# Substitutions in a nanobody designed against a Dermacoccus abyssi oxidoreductase

The starting design was a 122-residue nanobody (VHH), modelled against an NADP-dependent oxidoreductase domain-containing protein from Dermacoccus abyssi. Nothing here was measured: every structure and every statement about binding came from computation. Residues are numbered sequentially along each chain, not by an antibody scheme.

Target sequence, possibly one domain of the protein: MARLRDYRESGEVGRIGVNVESLEELRRALELTDLGYVQFPLGVADRALSGAREVLADRDVVVTTHATFAGGTVFEPTELNRQLVLLAHELGRANVADLCVAYSLGHPFVDSIAVGTRSNQQMIDDLAYCLNAPLTADEVALVDDRLASVLTS

Starting binder: QVQLAESGGGLVQAGGSLRLSCAASGRTDSLIFLGWFRQAPGKERDFVAGITLYDGKTYYADSVKGRFTITRDNYKNTLYLQMDSLKPEDTAVYYCKGVSFDPARLLFSQVWGQGTLVTVSS

Backbone model:
């Protein structure tokens, strides 16, 4: 079944795009509309929609995620940042920003990842030249396991 | 807009070899990563091998190190996966993946090919 992503950019009429914040909102949007694309938060610090693949199943929906850096909070001097620095080193990543982008790219159902405008311009320039491979499924699971207690506190 | 087309899959005996190709077309100047993933029936897509295009650095899953080699043809925008010493466990659909980055839009995009089946018989 063909994906229609490029046709929406060309101004073709017919399908709906929405922002959602939960799996329940995603399910409701799919029930109530002919959904063509969806945007939602997904990153190391916000994983509520990591289960979106199962809800989307084989539907022809373009997925864009945001909040990759959690509005910059992944860079603040907190326990979250300390764990992200350790994980980046363990997984052979250049820095926390590399890890955060690679984490989101490790979700195959995601078509595009917006990195926010609050990002440091030098960091953004470095990402274009230093990005390593996306995280594997096992590496995504490792990050999820390591951060579980940190994100609940 | 990047398109990826895989080829080279097929049936091979254990211990044999195959070479997969992934031809990239469209806005290939935006690509920052090309790689191979595989999906066995009922499993998730697993990383196999990849290359970061800025510096040519290569990456391999532990399960394929020493048996698989990734190479890139600079003239054809084509990524190759040479698969040697094949095992029945290597049976899967192999997908090419590309990642592109648009610094003006601050947007990473990932694109997949349609896949090519590799079957390794014992």
């Amino acid at each position: 079944m063909a994906r229609l992503r490029d046709y929406r950019e060309s101004g073709e009429v017919g399908r709906i795009g929405v922002n959602v914040e939960s799996l329940e909102e995603l399910r409701r949007a799919l029930e109530l509309t002919d959904l063509g694309y969806v945007q939602f938060p997904l990153g190391v610090a916000d994983r509520a929609l990591s289960g979106a693949r199962e809800v989307l199943a084989d539907r022809d929906v373009v997925v864009t995620t945001h909040a990759t850096f959690a509005g910059g909070t992944v860079f603040e001097p907190t326990e979250l940042n300390r764990q992200l620095v350790l994980l980046a080193h363990e997984l052979g990543r250049a820095n926390v920003a590399d890890l955060c982008v690679a984490y989101s790219l490790g979700h195959p159902f995601v078509d595009s990842i917006a990195v926010g405008t609050r990002s440091n311009q030098q960091m953004i320039d470095d990402l274009a030249y230093c990005l390593n491979a996306p995280l594997t499924a096992d590496e995504v699971a490792l990050v999820d396991d390591r951060l579980a207690s940190v994100l609940t506190s | 807009q990047v398109q990826l087309a895989e080829s080279g899959g097929g049936l091979v005996q254990a211990g044999g070899s195959l070479r997969l190709s992934c031809a990239a077309s469209g806005r290939t100047d935006s690509l920052i990563f090309l790689g191979w993933f595989r999906q066995a029936p009922g499993k998730e897509r697993d990383f196999v091998a990849g290359i970061t295009l800025y510096d040519g650095k290569t990456y391999y899953a532990d399960s394929v190190k020493g048996r698989f080699t990734i190479t890139r043809d600079n003239y054809k925008n084509t990524l190759y996966l040479q698969m040697d010493s094949l095992k029945p466990e290597d049976t899967a659909v192999y997908y090419c993946k590309g990642v592109s980055f648009d610094p003006a839009r601050l947007l990473f995009s990932q694109v997949w090919g349609q896949g090519t089946l590799v079957t390794v018989s014992s």

Binder CDR3 ran alongside the target's Ser112–Ala114 strand, with Leu106, Phe108 and Gln110 forming backbone hydrogen bonds to target Val115, Ile113 and Asp111, respectively. CDR3 side chains also reached helical target residues, including Val101, Leu105 and Ile124. CDR1 and CDR2 covered the target's Tyr129–Pro134 stretch, and the binder framework added a salt bridge from Glu44 to target Arg53.

## 1. V99I + L107I

In binder CDR3, Val99 rested against target Leu105, while Leu107 lay over target Ser112 and Ala114. With isoleucine at both positions, the modelled interaction got weaker.

Binder Ile99 only grazed target Leu105, and binder Ile107 kept target Ala114 but lost Ser112. The salt bridge to target Arg53 also disappeared. Both side chains remained hydrophobic, so the likely problem was shape, although neither substitution was tested alone. Both were discarded.

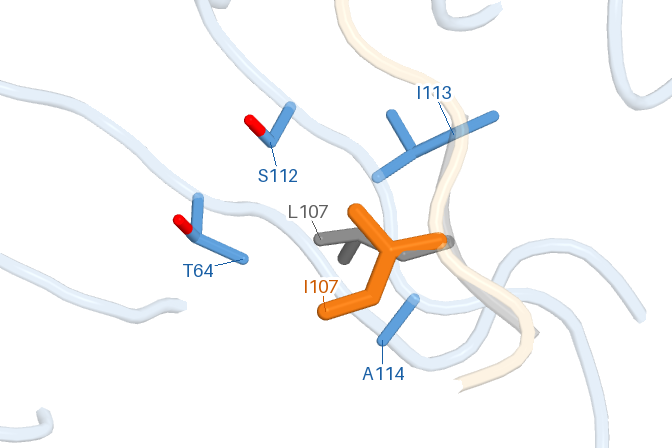
Binder substitution L107I near target Thr64, Ser112, Ile113 and Ala114, with the old side chain gray, the new one orange and target residues blue. Each close-up shows one of several predicted models, with close polar atoms joined by dashes; the discussion ignores those that don't recur across predictions.

## 2. I32V + F33Y + A104P

In binder CDR1, Ile32 touched target Leu131, and Phe33 sat against target Ala133 and Pro134. Binder Ala104, in CDR3, had no lasting contact. The modelled interaction got stronger, and all three substitutions were carried forward.

Binder Val32 and Tyr33 kept their predecessors' partners, and Pro104 stayed clear of the target, so the contacts did not explain the gain. Proline restricts backbone motion and may have steadied CDR3, but its contribution was not isolated.

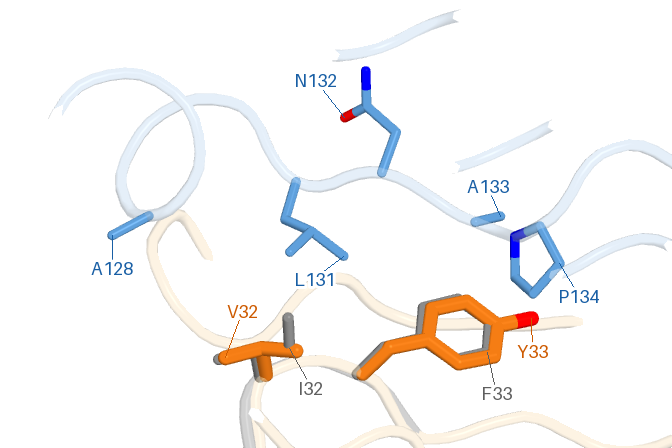
Binder substitutions F33Y and I32V beside target Ala128, Leu131, Asn132, Ala133 and Pro134.

## 3. T52M + Q110N

Binder Thr52, in CDR2, contacted target Asn132. Binder Gln110 hydrogen-bonded to the backbone of target Leu105, His107 and Val110, and paired its own backbone with target Asp111. This mutant had a much weaker modelled interaction than the best design so far and was set aside.

No reliable pose emerged. Asparagine carries the same amide as glutamine on a shorter chain, so it may have fallen short of the target backbone. The longer methionine could also have crowded the target loop.

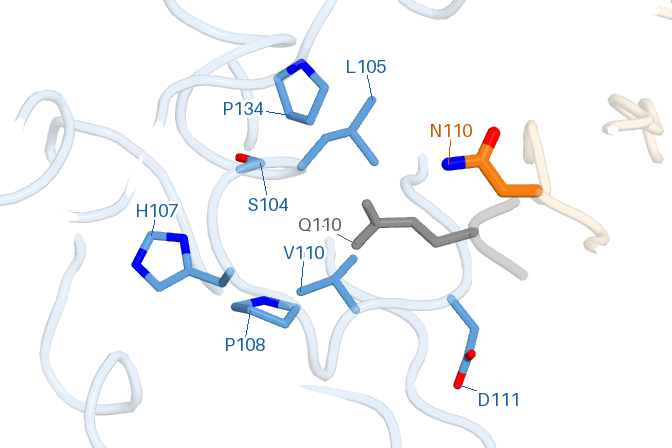
Binder substitution Q110N among target Ser104, Leu105, His107, Pro108, Val110, Asp111 and Pro134.

## 4. F108H + S109T

Binder Phe108 nestled among target Val101, Val115 and Leu131, and its neighbor Ser109 hydrogen-bonded to target Ser112. Replacing them weakened the modelled interaction sharply, and the pair was dropped.

Binder Thr109 preserved the hydrogen bond. Binder His108 kept its backbone pairing with target Ile113, but of the hydrophobic partners it retained only Val101. A smaller, more polar ring probably suited this nonpolar patch poorly, though an effect of the threonine could not be excluded.

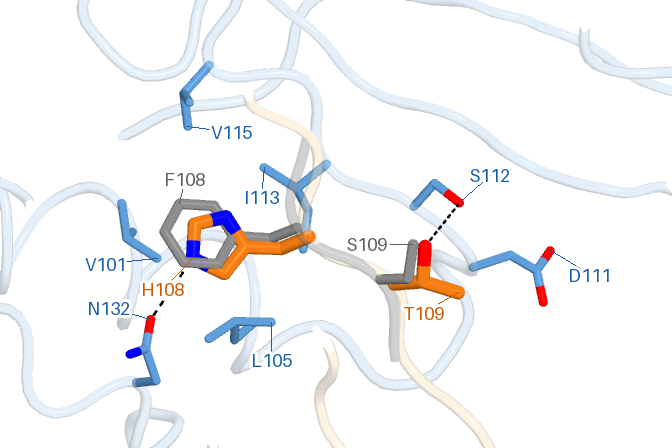
Binder substitutions F108H and S109T with target Val101, Leu105, Asp111, Ser112, Ile113, Val115 and Asn132.

## 5. L53I + D55N

Neither Leu53 nor Asp55, both in binder CDR2, made steady contact with the target. The substitutions gave a stronger modelled interaction, and this mutant became the best design so far.

Binder Ile53 still had no target partner, while Asn55 brushed target Leu131. Farther away, binder Trp112 settled against target Pro108, a contact also seen at the start. Removing a negative charge near a hydrophobic target residue may have helped, but such light contact left the cause uncertain.

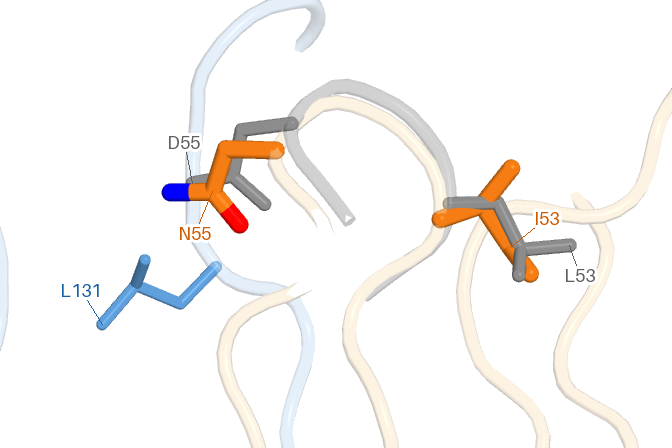
Binder substitutions D55N and L53I near target Leu131.

## 6. Y33R + L106G + F108L

Binder Tyr33 covered target Asn132, Ala133 and Pro134. In binder CDR3, Leu106 touched target Val115, Thr117 and Ile124, while Phe108 met target Val101, Val115 and Leu127. The modelled interaction became far weaker, and none of the substitutions was kept.

The binder shifted, with its Arg33 now against target Ala128 and Asn132. Binder Gly106 made only backbone hydrogen bonds, whereas binder Leu108 still found hydrophobic partners. Losing the ring at position 33 and the side chain at 106 plausibly removed the packing that had held the original orientation.

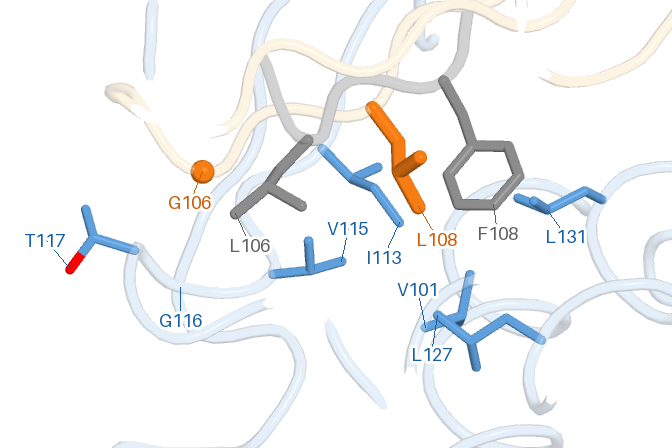
Binder substitutions F108L and L106G with target Val101, Ile113, Val115, Gly116, Thr117, Leu127 and Leu131.

## 7. Y33V + L106P + L107Y

Binder Tyr33 lay on the target's Asn132–Pro134 loop, binder Leu106 paired its backbone with target Val115, and binder Leu107 covered target Ser112 and Ala114. A large weakening of the modelled interaction followed, so the best design so far stood.

The mutant could not be placed with confidence. Proline lacks a backbone NH and could have disrupted pairing with target Val115. The smaller valine and the bulkier tyrosine were also possible causes.

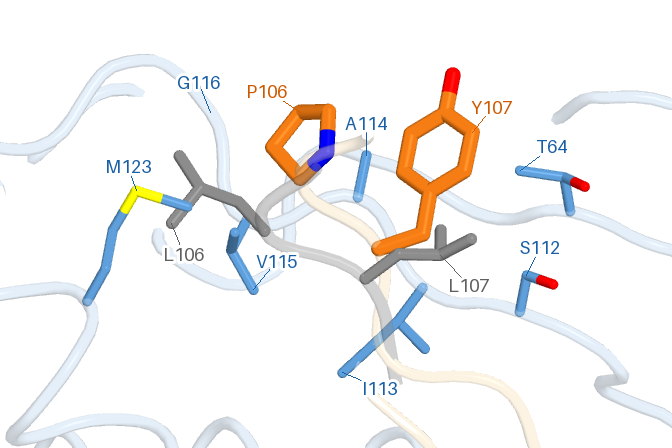
Binder substitutions L106P and L107Y near target Thr64, Ser112, Ile113, Ala114, Val115, Gly116 and Met123.

## 8. L106S + Q110Y

These binder positions flanked the paired stretch of CDR3. Leu106 pressed against target Val115, Thr117 and Ile124, and Gln110 hydrogen-bonded to the backbone of target His107 and Val110. The modelled interaction got much weaker, and the mutant was abandoned.

Its position on the target was uncertain. Serine offers little hydrophobic surface, and tyrosine cannot reproduce the hydrogen-bonding geometry of an amide, so both ends of the stretch may have lost their hold.

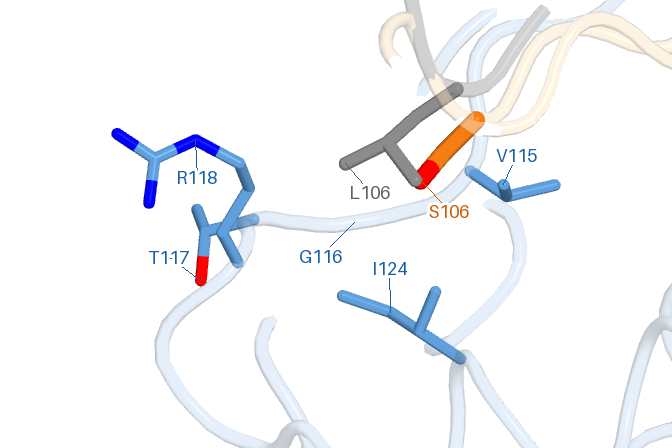
Binder substitution L106S, with the mutant laid onto the earlier design's pose, near target Val115, Gly116, Thr117, Arg118 and Ile124.

## 9. L107R + F108Y + S109R

Binder Leu107 rested on target Ser112 and Ala114, and binder Phe108 on target Val101, Val115 and Leu127. Binder Ser109 only skimmed target Asp111 and Ser112 in this model. The modelled interaction was essentially unchanged, and the substitutions were not adopted.

Binder Arg107 traded packing for a hydrogen bond to target Ser112, while Arg109 remained peripheral. Binder Tyr108 kept target Val101 and Val115, lost Leu127 and gained a hydrogen bond to Asn132. The new polar contacts may have offset the lost packing.

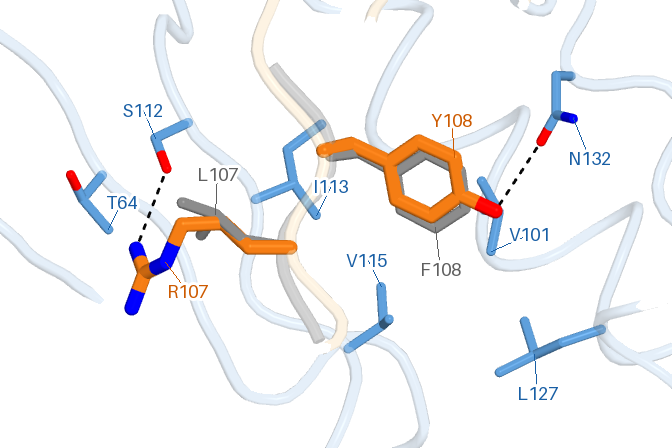
Binder substitutions F108Y and L107R with target Thr64, Val101, Ser112, Ile113, Val115, Leu127 and Asn132.

## 10. Y54D + V99H + L106I

Binder Tyr54 leaned on target Tyr129, binder Val99 on target Leu105, and binder Leu106 on target Val115, Thr117 and Ile124. Together, the substitutions made the modelled interaction far weaker, and they were discarded.

Binder Asp54 had no steady partner, and Ile106 lost target Thr117. Binder His99 kept target Leu105, added Pro134 and hydrogen-bonded to the backbone of Asn132, but these additions did not compensate. Placing a polar ring beside a leucine, adding a negative charge or altering the branching at position 106 could each have been costly.

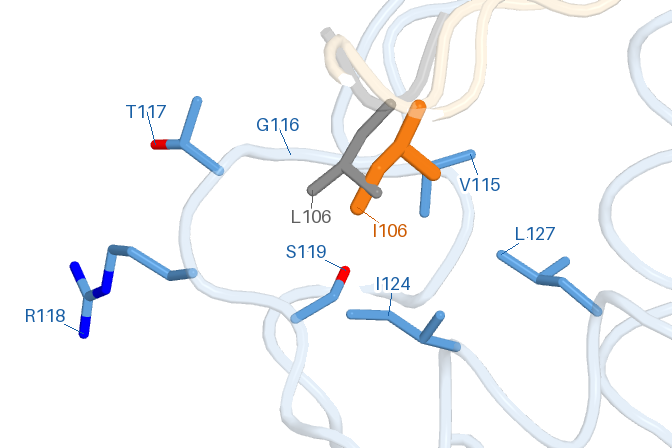
Binder substitution L106I beside target Val115, Gly116, Thr117, Arg118, Ser119, Ile124 and Leu127.

## 11. Y33A

The ring of binder Tyr33 spanned target Asn132, Ala133 and Pro134. With alanine in its place, the modelled interaction got much weaker, and the tyrosine was retained.

The binder moved, leaving its Ala33 against target Leu131. Binder Phe47, Tyr54 and Tyr59 lost their contacts with target Thr136, Tyr129 and Ala133, respectively. Because this substitution was made alone, it suggested that the ring helped position the whole binder.

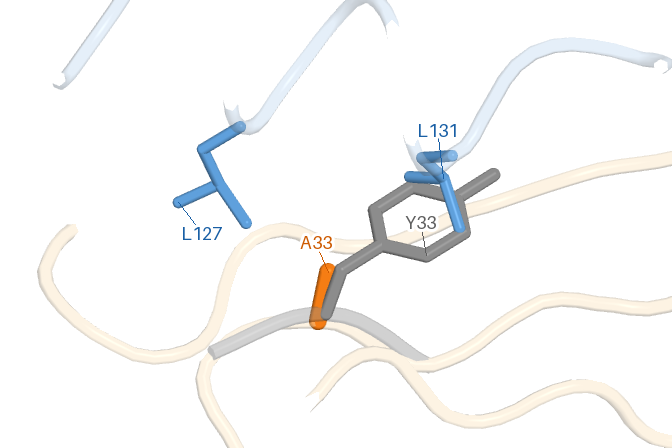
Binder substitution Y33A, with the old binder laid onto the new pose, near target Leu127 and Leu131.

## 12. Y33T

Here threonine replaced binder Tyr33 on the same Asn132–Pro134 target loop. The result was a far weaker modelled interaction than that of the best design so far, which stayed in place.

Binder Thr33 reached only target Asn132. The pose shifted, and the same neighboring contacts were lost as with alanine. A hydroxyl on a small side chain apparently could not replace the broad aromatic surface of tyrosine or the original phenylalanine.

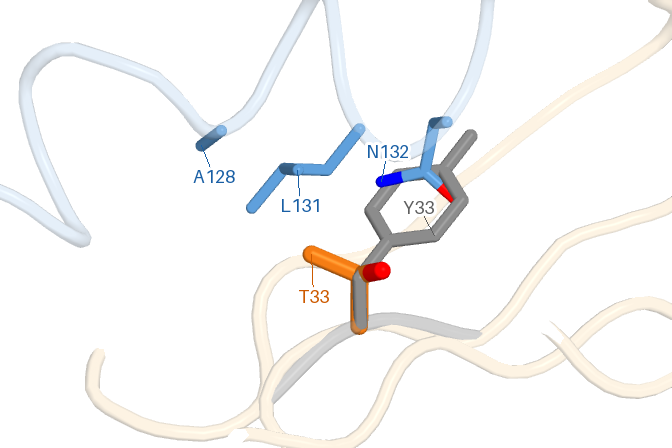
Binder substitution Y33T, with the old binder laid onto the new pose, near target Ala128, Leu131 and Asn132.

## 13. K97L

Binder Lys97, at the base of CDR3, donated a hydrogen bond to the backbone of target Leu105. The modelled interaction got stronger with leucine, and the substitution was carried forward.

Binder Leu97 made only glancing contact with target Pro134, while binder Gln110 regained a hydrogen bond to the Leu105 backbone. Burying a charge between these nonpolar target residues may have cost more than the lysine's bond repaid, particularly when a neutral amide could satisfy the same backbone.

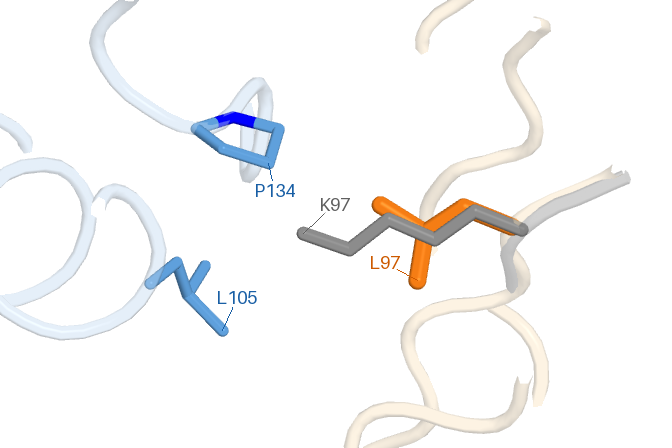
Binder substitution K97L near target Leu105 and Pro134.

## 14. Y54S

Binder Tyr54 lay against target Tyr129 and hydrogen-bonded to its backbone. Serine left the modelled interaction about the same and was not adopted.

Binder Ser54 made no lasting contact, so the tyrosine's interactions appeared dispensable. Losing that ring was therefore unlikely to explain the large weakening in mutant 10, leaving the aspartate's charge or the accompanying substitutions as candidates.

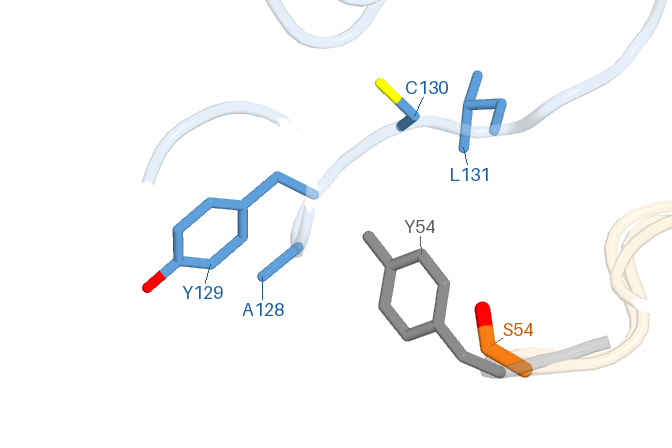
Binder substitution Y54S near target Ala128, Tyr129, Cys130 and Leu131.

## 15. F108Y + S109G

Binder Phe108 sat among target Val101, Val115 and Leu127, and binder Ser109 hydrogen-bonded to target Ser112. The strength of the modelled interaction hardly changed, so the best design so far was kept.

Binder Tyr108 lost target Leu127 but preserved Val101, Val115 and the backbone pairing with Ile113. Binder Gly109 gave up the serine's hydrogen bond. As in mutant 9, a six-membered aromatic ring at position 108 seemed sufficient, and position 109 appeared tolerant.

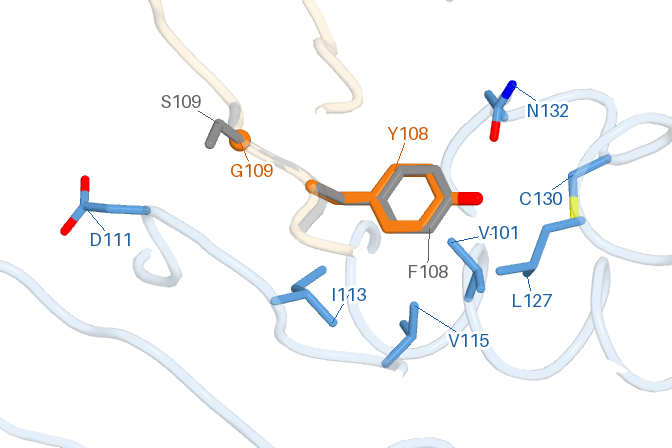
Binder substitutions F108Y and S109G with target Val101, Asp111, Ile113, Val115, Leu127, Cys130 and Asn132.

## The final design and what the target favors

The best design overall was mutant 13, carrying I32V + F33Y + L53I + D55N + K97L + A104P. Its interface was predicted with confidence, and its modelled interaction was far stronger than that of the starting design.

Final binder: QVQLAESGGGLVQAGGSLRLSCAASGRTDSLVYLGWFRQAPGKERDFVAGITIYNGKTYYADSVKGRFTITRDNYKNTLYLQMDSLKPEDTAVYYCLGVSFDPPRLLFSQVWGQGTLVTVSS

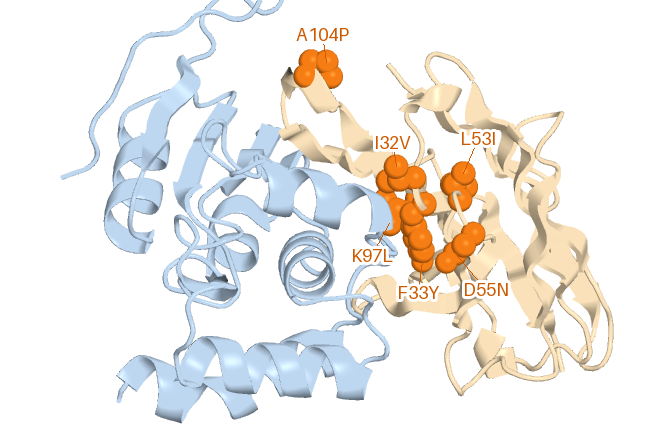
The whole final complex, with the target pale blue, the binder pale orange and side chains that differ from the start as orange spheres.

The predictions favored a CDR3 whose backbone paired with target Asp111, Ile113 and Val115. Along it, they favored binder Leu106 against target Val115 and Ile124, phenylalanine or tyrosine at binder position 108 against target Val101 and Val115, and binder Gln110 reaching the backbone of the target's Leu105–Val110 stretch. Every mutant that replaced Leu106 or Gln110, or put histidine or leucine at 108, had a much weaker modelled interaction, although each carried other substitutions too.

The clearest evidence came from single substitutions. These favored an aromatic ring at binder position 33, over target Asn132–Pro134, and leucine over lysine at binder position 97. Binder positions 54 and 109 tolerated small residues, and position 107 accepted arginine in one combination. The predictions argued most directly against shrinking position 33, and more tentatively against burying charge or trading the hydrophobic anchors of CDR3 for small or polar side chains.